The target was a TetR family transcriptional regulator from Pseudomonas.

Target sequence: MRDKATALRNQMVDVMERFANENPGIPAQVLMAGLGELVVQFSVSQVGPGMTIRFLDDLREAVQRLGQAH

Starting minibinder: SPSDSPLFRLPPGITQEQVLTLIIVYVMKFFIEFIEETAERNGFDISEEIEELKRLWREMKEAYERGDYDRVWDIADEIDELIEEVKKRWRRFQ

This is the structural model for those sequences.
Amino acid sequence: MRDKATALRNQMVDVMERFANENPGIPAQVLMAGLGELVVQFSVSQVGPGMTIRFLDDLREAVQRLGQAH
Amino acid sequence: SPSDSPLFRLPPGITQEQVLTLIIVYVMKFFIEFIEETAERNGFDISEEIEELKRLWREMKEAYERGDYDRVWDIADEIDELIEEVKKRWRRFQ
Repeated sequence: MRDKATALRNQMVDVMERFANENPGIPAQVLMAGLGELVVQFSVSQVGPGMTIRFLDDLREAVQRLGQAH
Repeated sequence: SPSDSPLFRLPPGITQEQVLTLIIVYVMKFFIEFIEETAERNGFDISEEIEELKRLWREMKEAYERGDYDRVWDIADEIDELIEEVKKRWRRFQ
């Protein structure tokens, strides 16, 4: 599981880097909207909107824990 | 290379390994809850499997808190194996 999750993250970073290089000056808001749409759409497709809200709440908690580390 | 990315650079003291490993902890929490609710709605009794999944998840969270990320990912594989067993029973249940 770990190797596939790492590979996917690396490939997605590579795609985002290439897209930004091909579109100099692209606003961060556009990049965030694209990534956010995919996360929401994939989760809604897998588990529906109600459970997607709970998933987003779990991600909020994860971010809070990262902030506690500094 | 991804940790050097201008788009994905993390603050000092936070590594990509920490973030990905923390995300898998919360993804597994979420899927256990989803499986529990889905089974409950459909009258599919997997109480023993849910109790084992929750026990594994608590151990996973504790491993993360002590920085034992290899253990977190080993438990993630154990959870996935148990979820696959549940999926096989679900297919027979229809």

Every structure and every effect on binding described here was computed, not measured.

The first variant was K61L. K61, on the binder's second helix, held its positive charge close to the target's R65. For predicted binding, the mutation was beneficial. Leucine packed against R65, probably replacing repulsion with a nonpolar surface for the arginine to rest on. This variant became the running best.

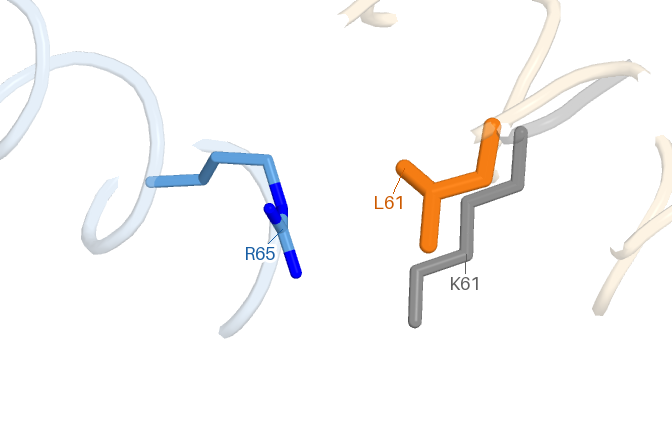
K61L beside the target's R65, with the old side chain in gray, the new one in orange and the target in blue. In every panel, a dashed line is a polar contact in that particular model; a bond that most other predictions lack is treated as absent in the text.

Next came Q16S, A76V and D80S. On the binder's first helix, Q16 lay against the target's R9, while on the third, A76 grazed the target's M1 and D80 packed on it. In the modelled complex, this variant bound less favorably than the running best. Valine reached M1, but both serines kept only faint contact, and the binder's I24 and M28 let go of M1. The thinner packing may have outweighed what valine added.

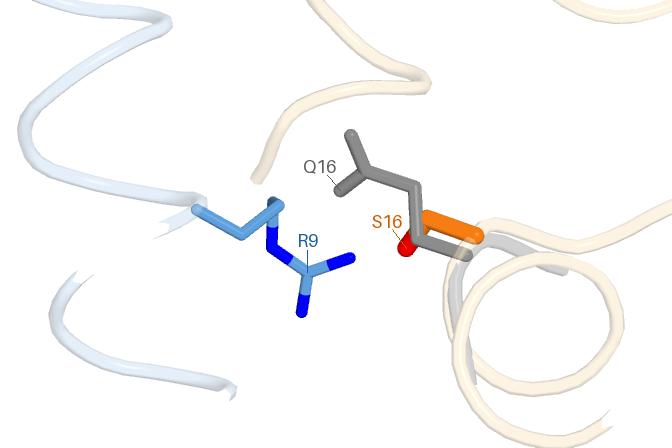
Q16S with the target's R9.

F8Y, F34V and W73Q changed three aromatics. F8, in the binder's opening loop, covered the target's V13 and M16; F34, on the first helix, touched V47 and M51; and W73, on the third, spanned M1, R2 and A5. The predicted interaction was badly undermined. Tyrosine kept only V13, valine only M51, and glutamine hardly reached R2, which also lost its salt bridge to the binder's D70. Nonpolar coverage shrank at all these sites, so no one mutation could be blamed.

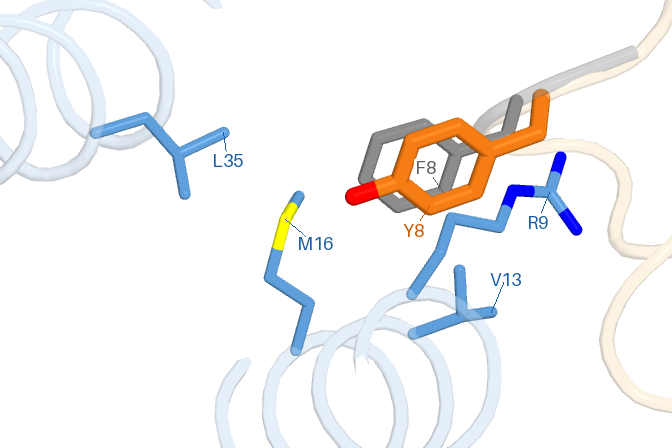
F8Y with the target's R9, V13, M16 and L35.

Another variant combined L7K, F30V and W73Y. The loop residue L7 sat against the target's M16, E17, A20 and L31, and F30, on the first helix, against V47, M51 and F55. W73 still covered M1, R2 and A5. The predicted outcome was a large loss of affinity. Lysine made no lasting contact, valine lost V47, and tyrosine held only R2. A charge and smaller side chains were probably poor fits for these largely greasy patches.

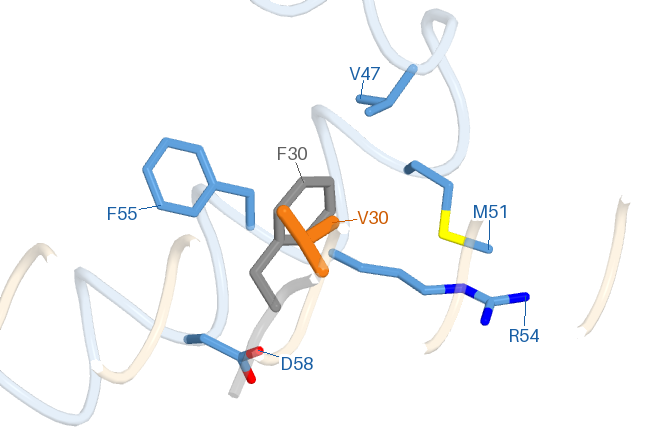
F30V with the target's V47, M51, R54, F55 and D58.

Q18R, M28L and A76F followed. The binder's Q18 brushed the target's H70, M28 packed on the target's M1, and A76 barely reached it. Placed in the running best, the set appeared unfavorable to modelled binding. Arginine hydrogen-bonded to the backbone of the target's L66 and Q68, and phenylalanine met M1. However, L28 and I24 made no firm contact with M1, and the binder's E17 lost its salt bridge to R2. The new contacts apparently did not repay the old ones.

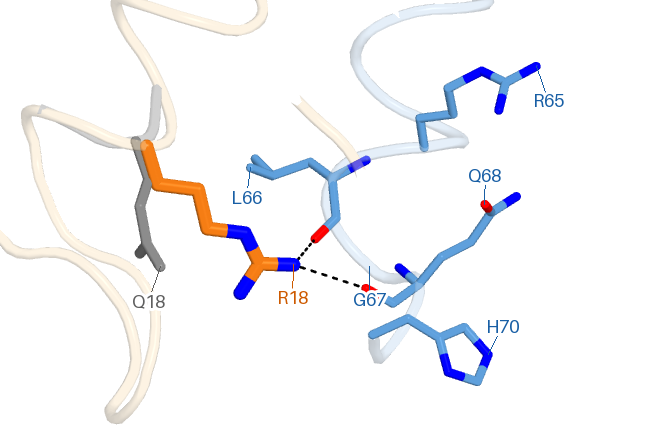
Q18R with the target's R65, L66, G67, Q68 and H70.

F30E, E33Y and Y64F were tried together. F30 lay on the target's V47, M51 and F55, E33 sat near the like-charged D58, and Y64, on the second helix, had no steady contact. Computed engagement of the target was reduced. Y33 packed on M51 and F64 stayed out of contact, while E30 gave up V47 and approached D58. The variant may simply have moved the repulsion, putting an acid on a nonpolar patch as well.

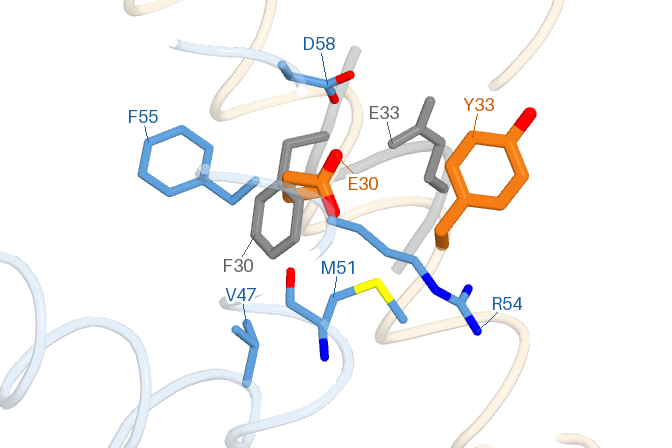
F30E and E33Y with the target's V47, M51, R54, F55 and D58.

Q16D and E65D placed aspartates where the binder's Q16 packed on the target's R9 and its E65, on the second helix, formed a salt bridge with R65. The pair was predicted to be beneficial. D65 kept the bridge, D16 only skimmed R9, and the binder's L22 gained contact with R65. A negative charge near R9 or a less flexible partner for R65 could have helped, though the two were not separated. Both mutations were carried forward.

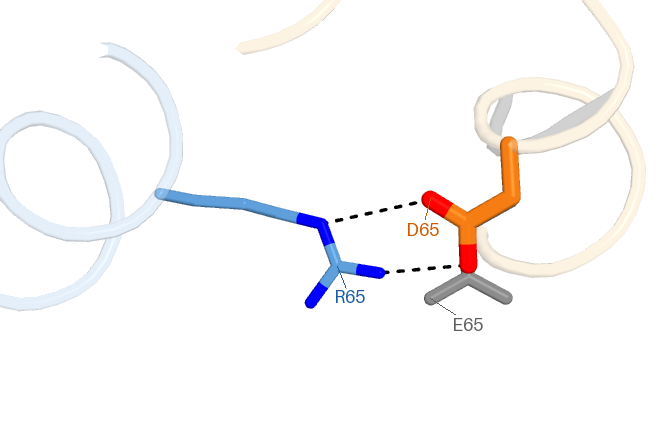
E65D with the target's R65.

Y26K replaced a first-helix tyrosine that rested on the target's D58, E61 and A62. The modelled variant bound less favorably than the running best. Lysine still touched D58 and A62 and formed a salt bridge with the target's E61, but the binder's K29 lost its own bridge to that residue. The new charge seemed merely to take over a neighbor's job, at the cost of a broad ring.

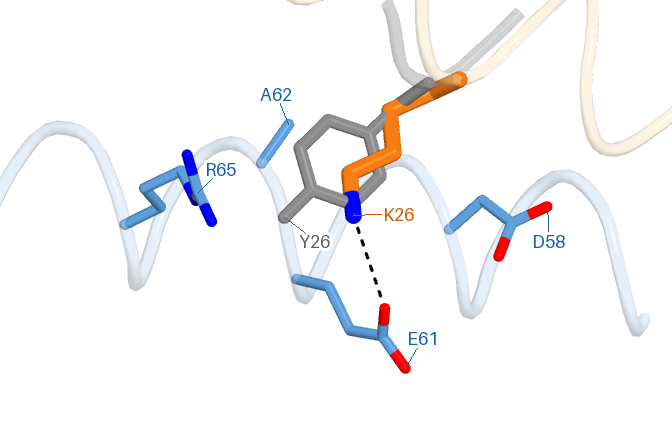
Y26K with the target's D58, E61, A62 and R65.

L61E revisited the binder leucine that packed on the target's R65. In the prediction, the interaction was undermined. Glutamate did form a salt bridge with R65, while the binder's K29 lost its bridge to D58 and F30 slipped off R54. Leucine had now beaten both charges here, perhaps because R65 already had an acidic partner in the binder's D65 and gained more from packing.

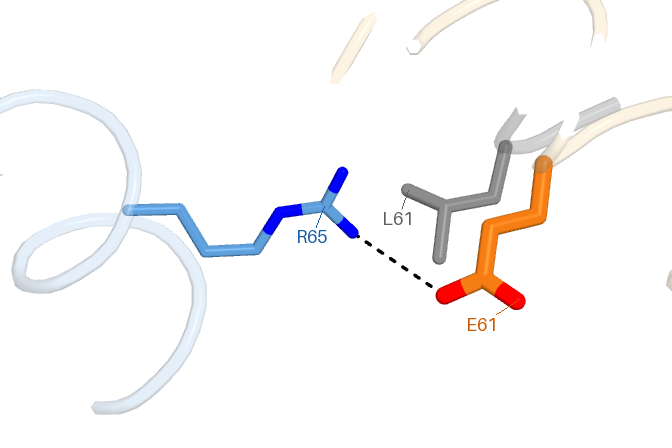
L61E with the target's R65.

I24R, K29Q and F30M all fell on the first helix. I24 touched the target's M1, K29 bridged D58 and E61, and F30 covered V47, M51, R54 and F55. The computed result was a steep loss of affinity. Arginine found no stable partner, glutamine barely met D58, and methionine kept the nonpolar contacts but not R54. The binder's M28, W73 and D80 also came away from M1. Losing that cluster along with the salt bridges was the likely cost.

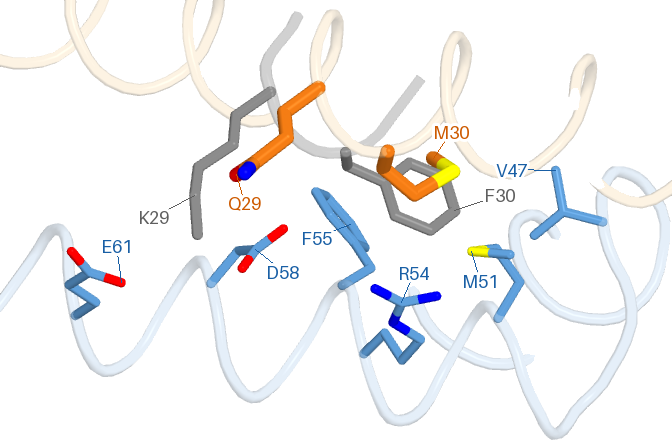
F30M and K29Q with the target's V47, M51, R54, F55, D58 and E61.

Then came V19T, Y26H and W73L. V19, on the first helix, packed on the target's L66, Y26 on D58, E61 and A62, and W73 on M1, R2 and A5. The combination looked strongly unfavorable to predicted binding. Histidine preserved the tyrosine's contacts, but threonine drew back from L66 and leucine reached only R2. Reduced nonpolar coverage at positions 19 and 73 was a plausible cause.

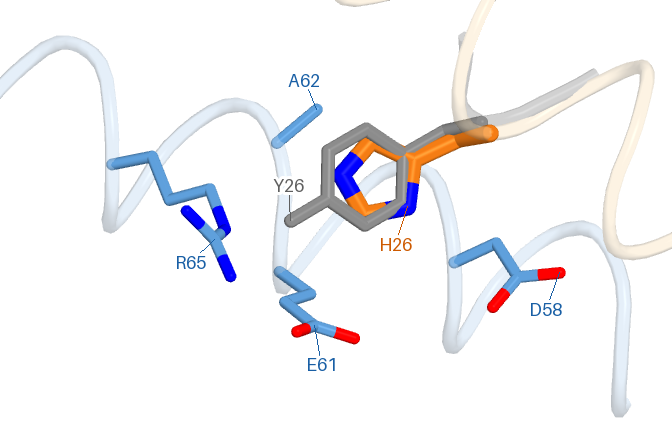
Y26H with the target's D58, E61, A62 and R65.

L22F and D80E enlarged two binder residues. L22, on the first helix, sat against the target's A62, R65 and L66, and D80 against M1. Modelled target engagement fell sharply. Both new side chains kept the same partners, yet the binder's V19 lost L66, K29 lost its bridge to E61, and F30 lost R54. The bulkier ring may have wedged the helices apart, although D80E could have contributed.

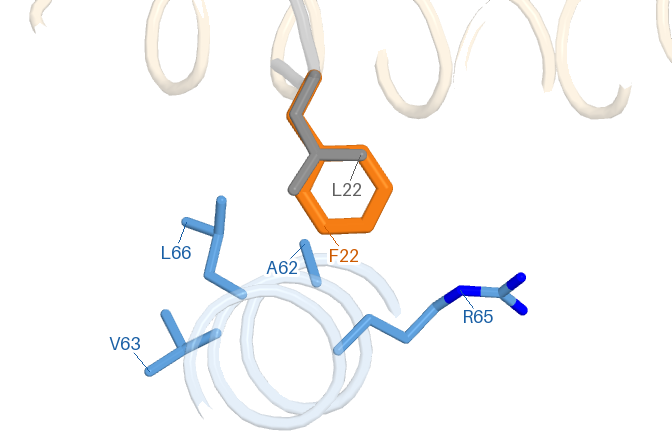
L22F with the target's A62, V63, R65 and L66.

L22A instead trimmed the leucine lying on the target's A62, R65 and L66. For predicted binding, this was beneficial. Alanine touched only L66, but the binder's Y26 and Y64 now packed on R65, and F30 reached D58. A small side chain probably let the neighbors settle closer, which also fitted the phenylalanine result. L22A joined the running best.

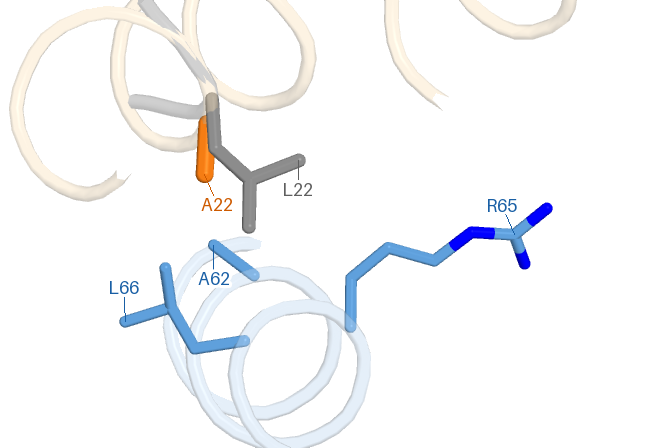
L22A with the target's A62, R65 and L66.

Y26R and W73Y came next. Y26 now spanned the target's D58, E61, A62 and R65, while W73 lay over M1, R2 and A5. This variant was computed to bind far less favorably than the running best. Arginine kept D58 and A62 but brought its charge near R65, and tyrosine again held only R2. Repulsion and lost aromatic surface could both have mattered.

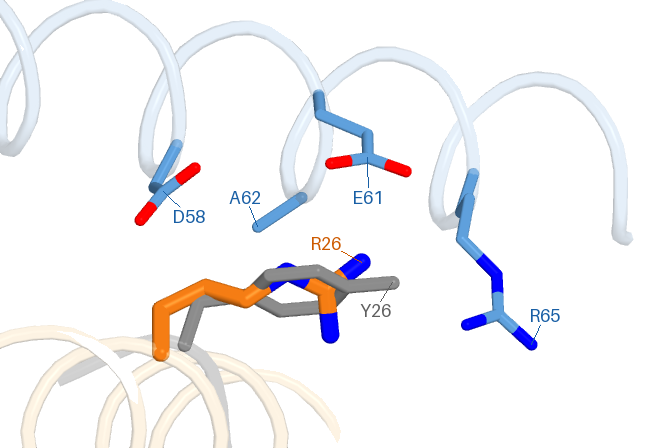
Y26R with the target's D58, E61, A62 and R65.

E17K, L61Q and D65N altered the binder's contacts with target arginines. Its E17, on the first helix, formed a salt bridge with R2, while L61 packed on R65 and D65 paired with that residue's charge. The predicted interaction was severely undermined. The binder could not be placed with confidence, so no new contacts could be read. Reversing the charge facing R2 while neutralizing the one facing R65 was a possible explanation.

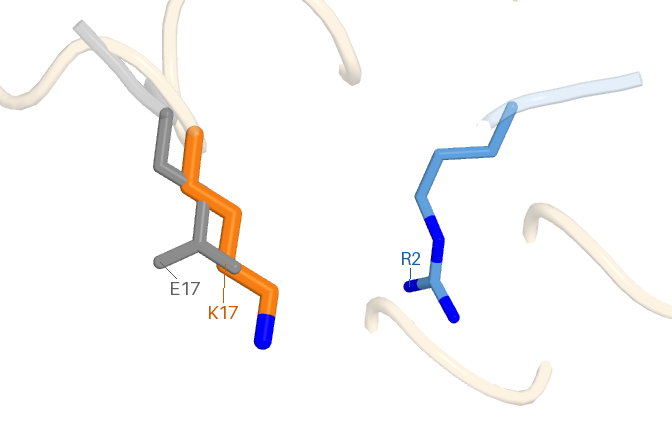
E17K with the target's R2.

Q18M, L20Q and E84Q made up another variant. On the first helix, Q18 grazed the target's L66, A69 and H70, and L20 packed on T6. E84, on the third, had no lasting contact. The predicted outcome was a gain of affinity. Q20 hydrogen-bonded to T6, M18 lightly touched L66 and A69, and Q84 remained out of contact. A polar partner may have suited the threonine's hydroxyl, but no mutation was tested alone. All three were kept.

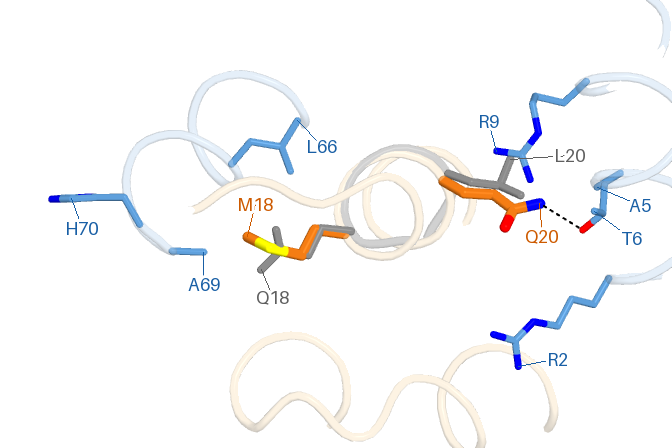
L20Q and Q18M with the target's R2, A5, T6, R9, L66, A69 and H70.

That variant was the best overall, carrying Q16D, Q18M, L20Q, L22A, K61L, E65D and E84Q. Its interface was modelled with confidence, and its predicted binding was far better than that of the starting design.

Final sequence: SPSDSPLFRLPPGITDEMVQTAIIVYVMKFFIEFIEETAERNGFDISEEIEELKRLWREMLEAYDRGDYDRVWDIADEIDELIQEVKKRWRRFQ

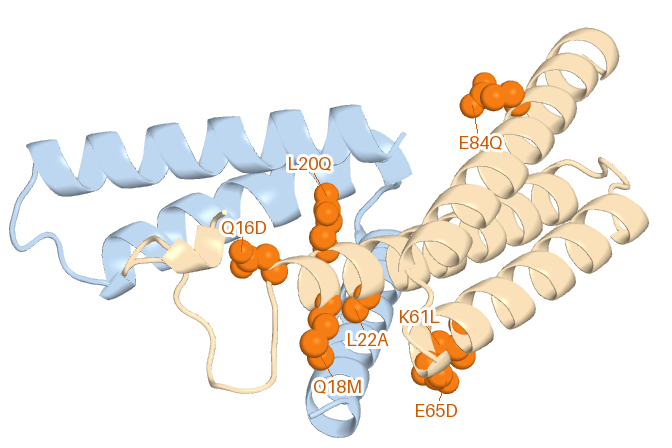
The final complex, with the target in pale blue, the binder in pale orange and side chains that differ from the start as orange spheres.

The predictions favored a binder that covered this target's nonpolar patches with large side chains: L7 and F8 over the target's V13 and M16, F30 and F34 around V47 and M51, and W73, helped by I24 and M28, around M1. Every variant that replaced W73 or F30 fared worse, though always with other mutations present. Binder position 26 did best as tyrosine, while position 22, facing L66, did best when small.

The target's R65 was best served by leucine at binder position 61 and an acid at 65. The favored design also offered E17 and D70 to the target's R2, K29 to its D58 and E61, and Q20 to its T6. The predictions argued against positive charges near the target's arginines, charges on its greasy patches, probably bulk at position 22, and trading good packing for an extra salt bridge.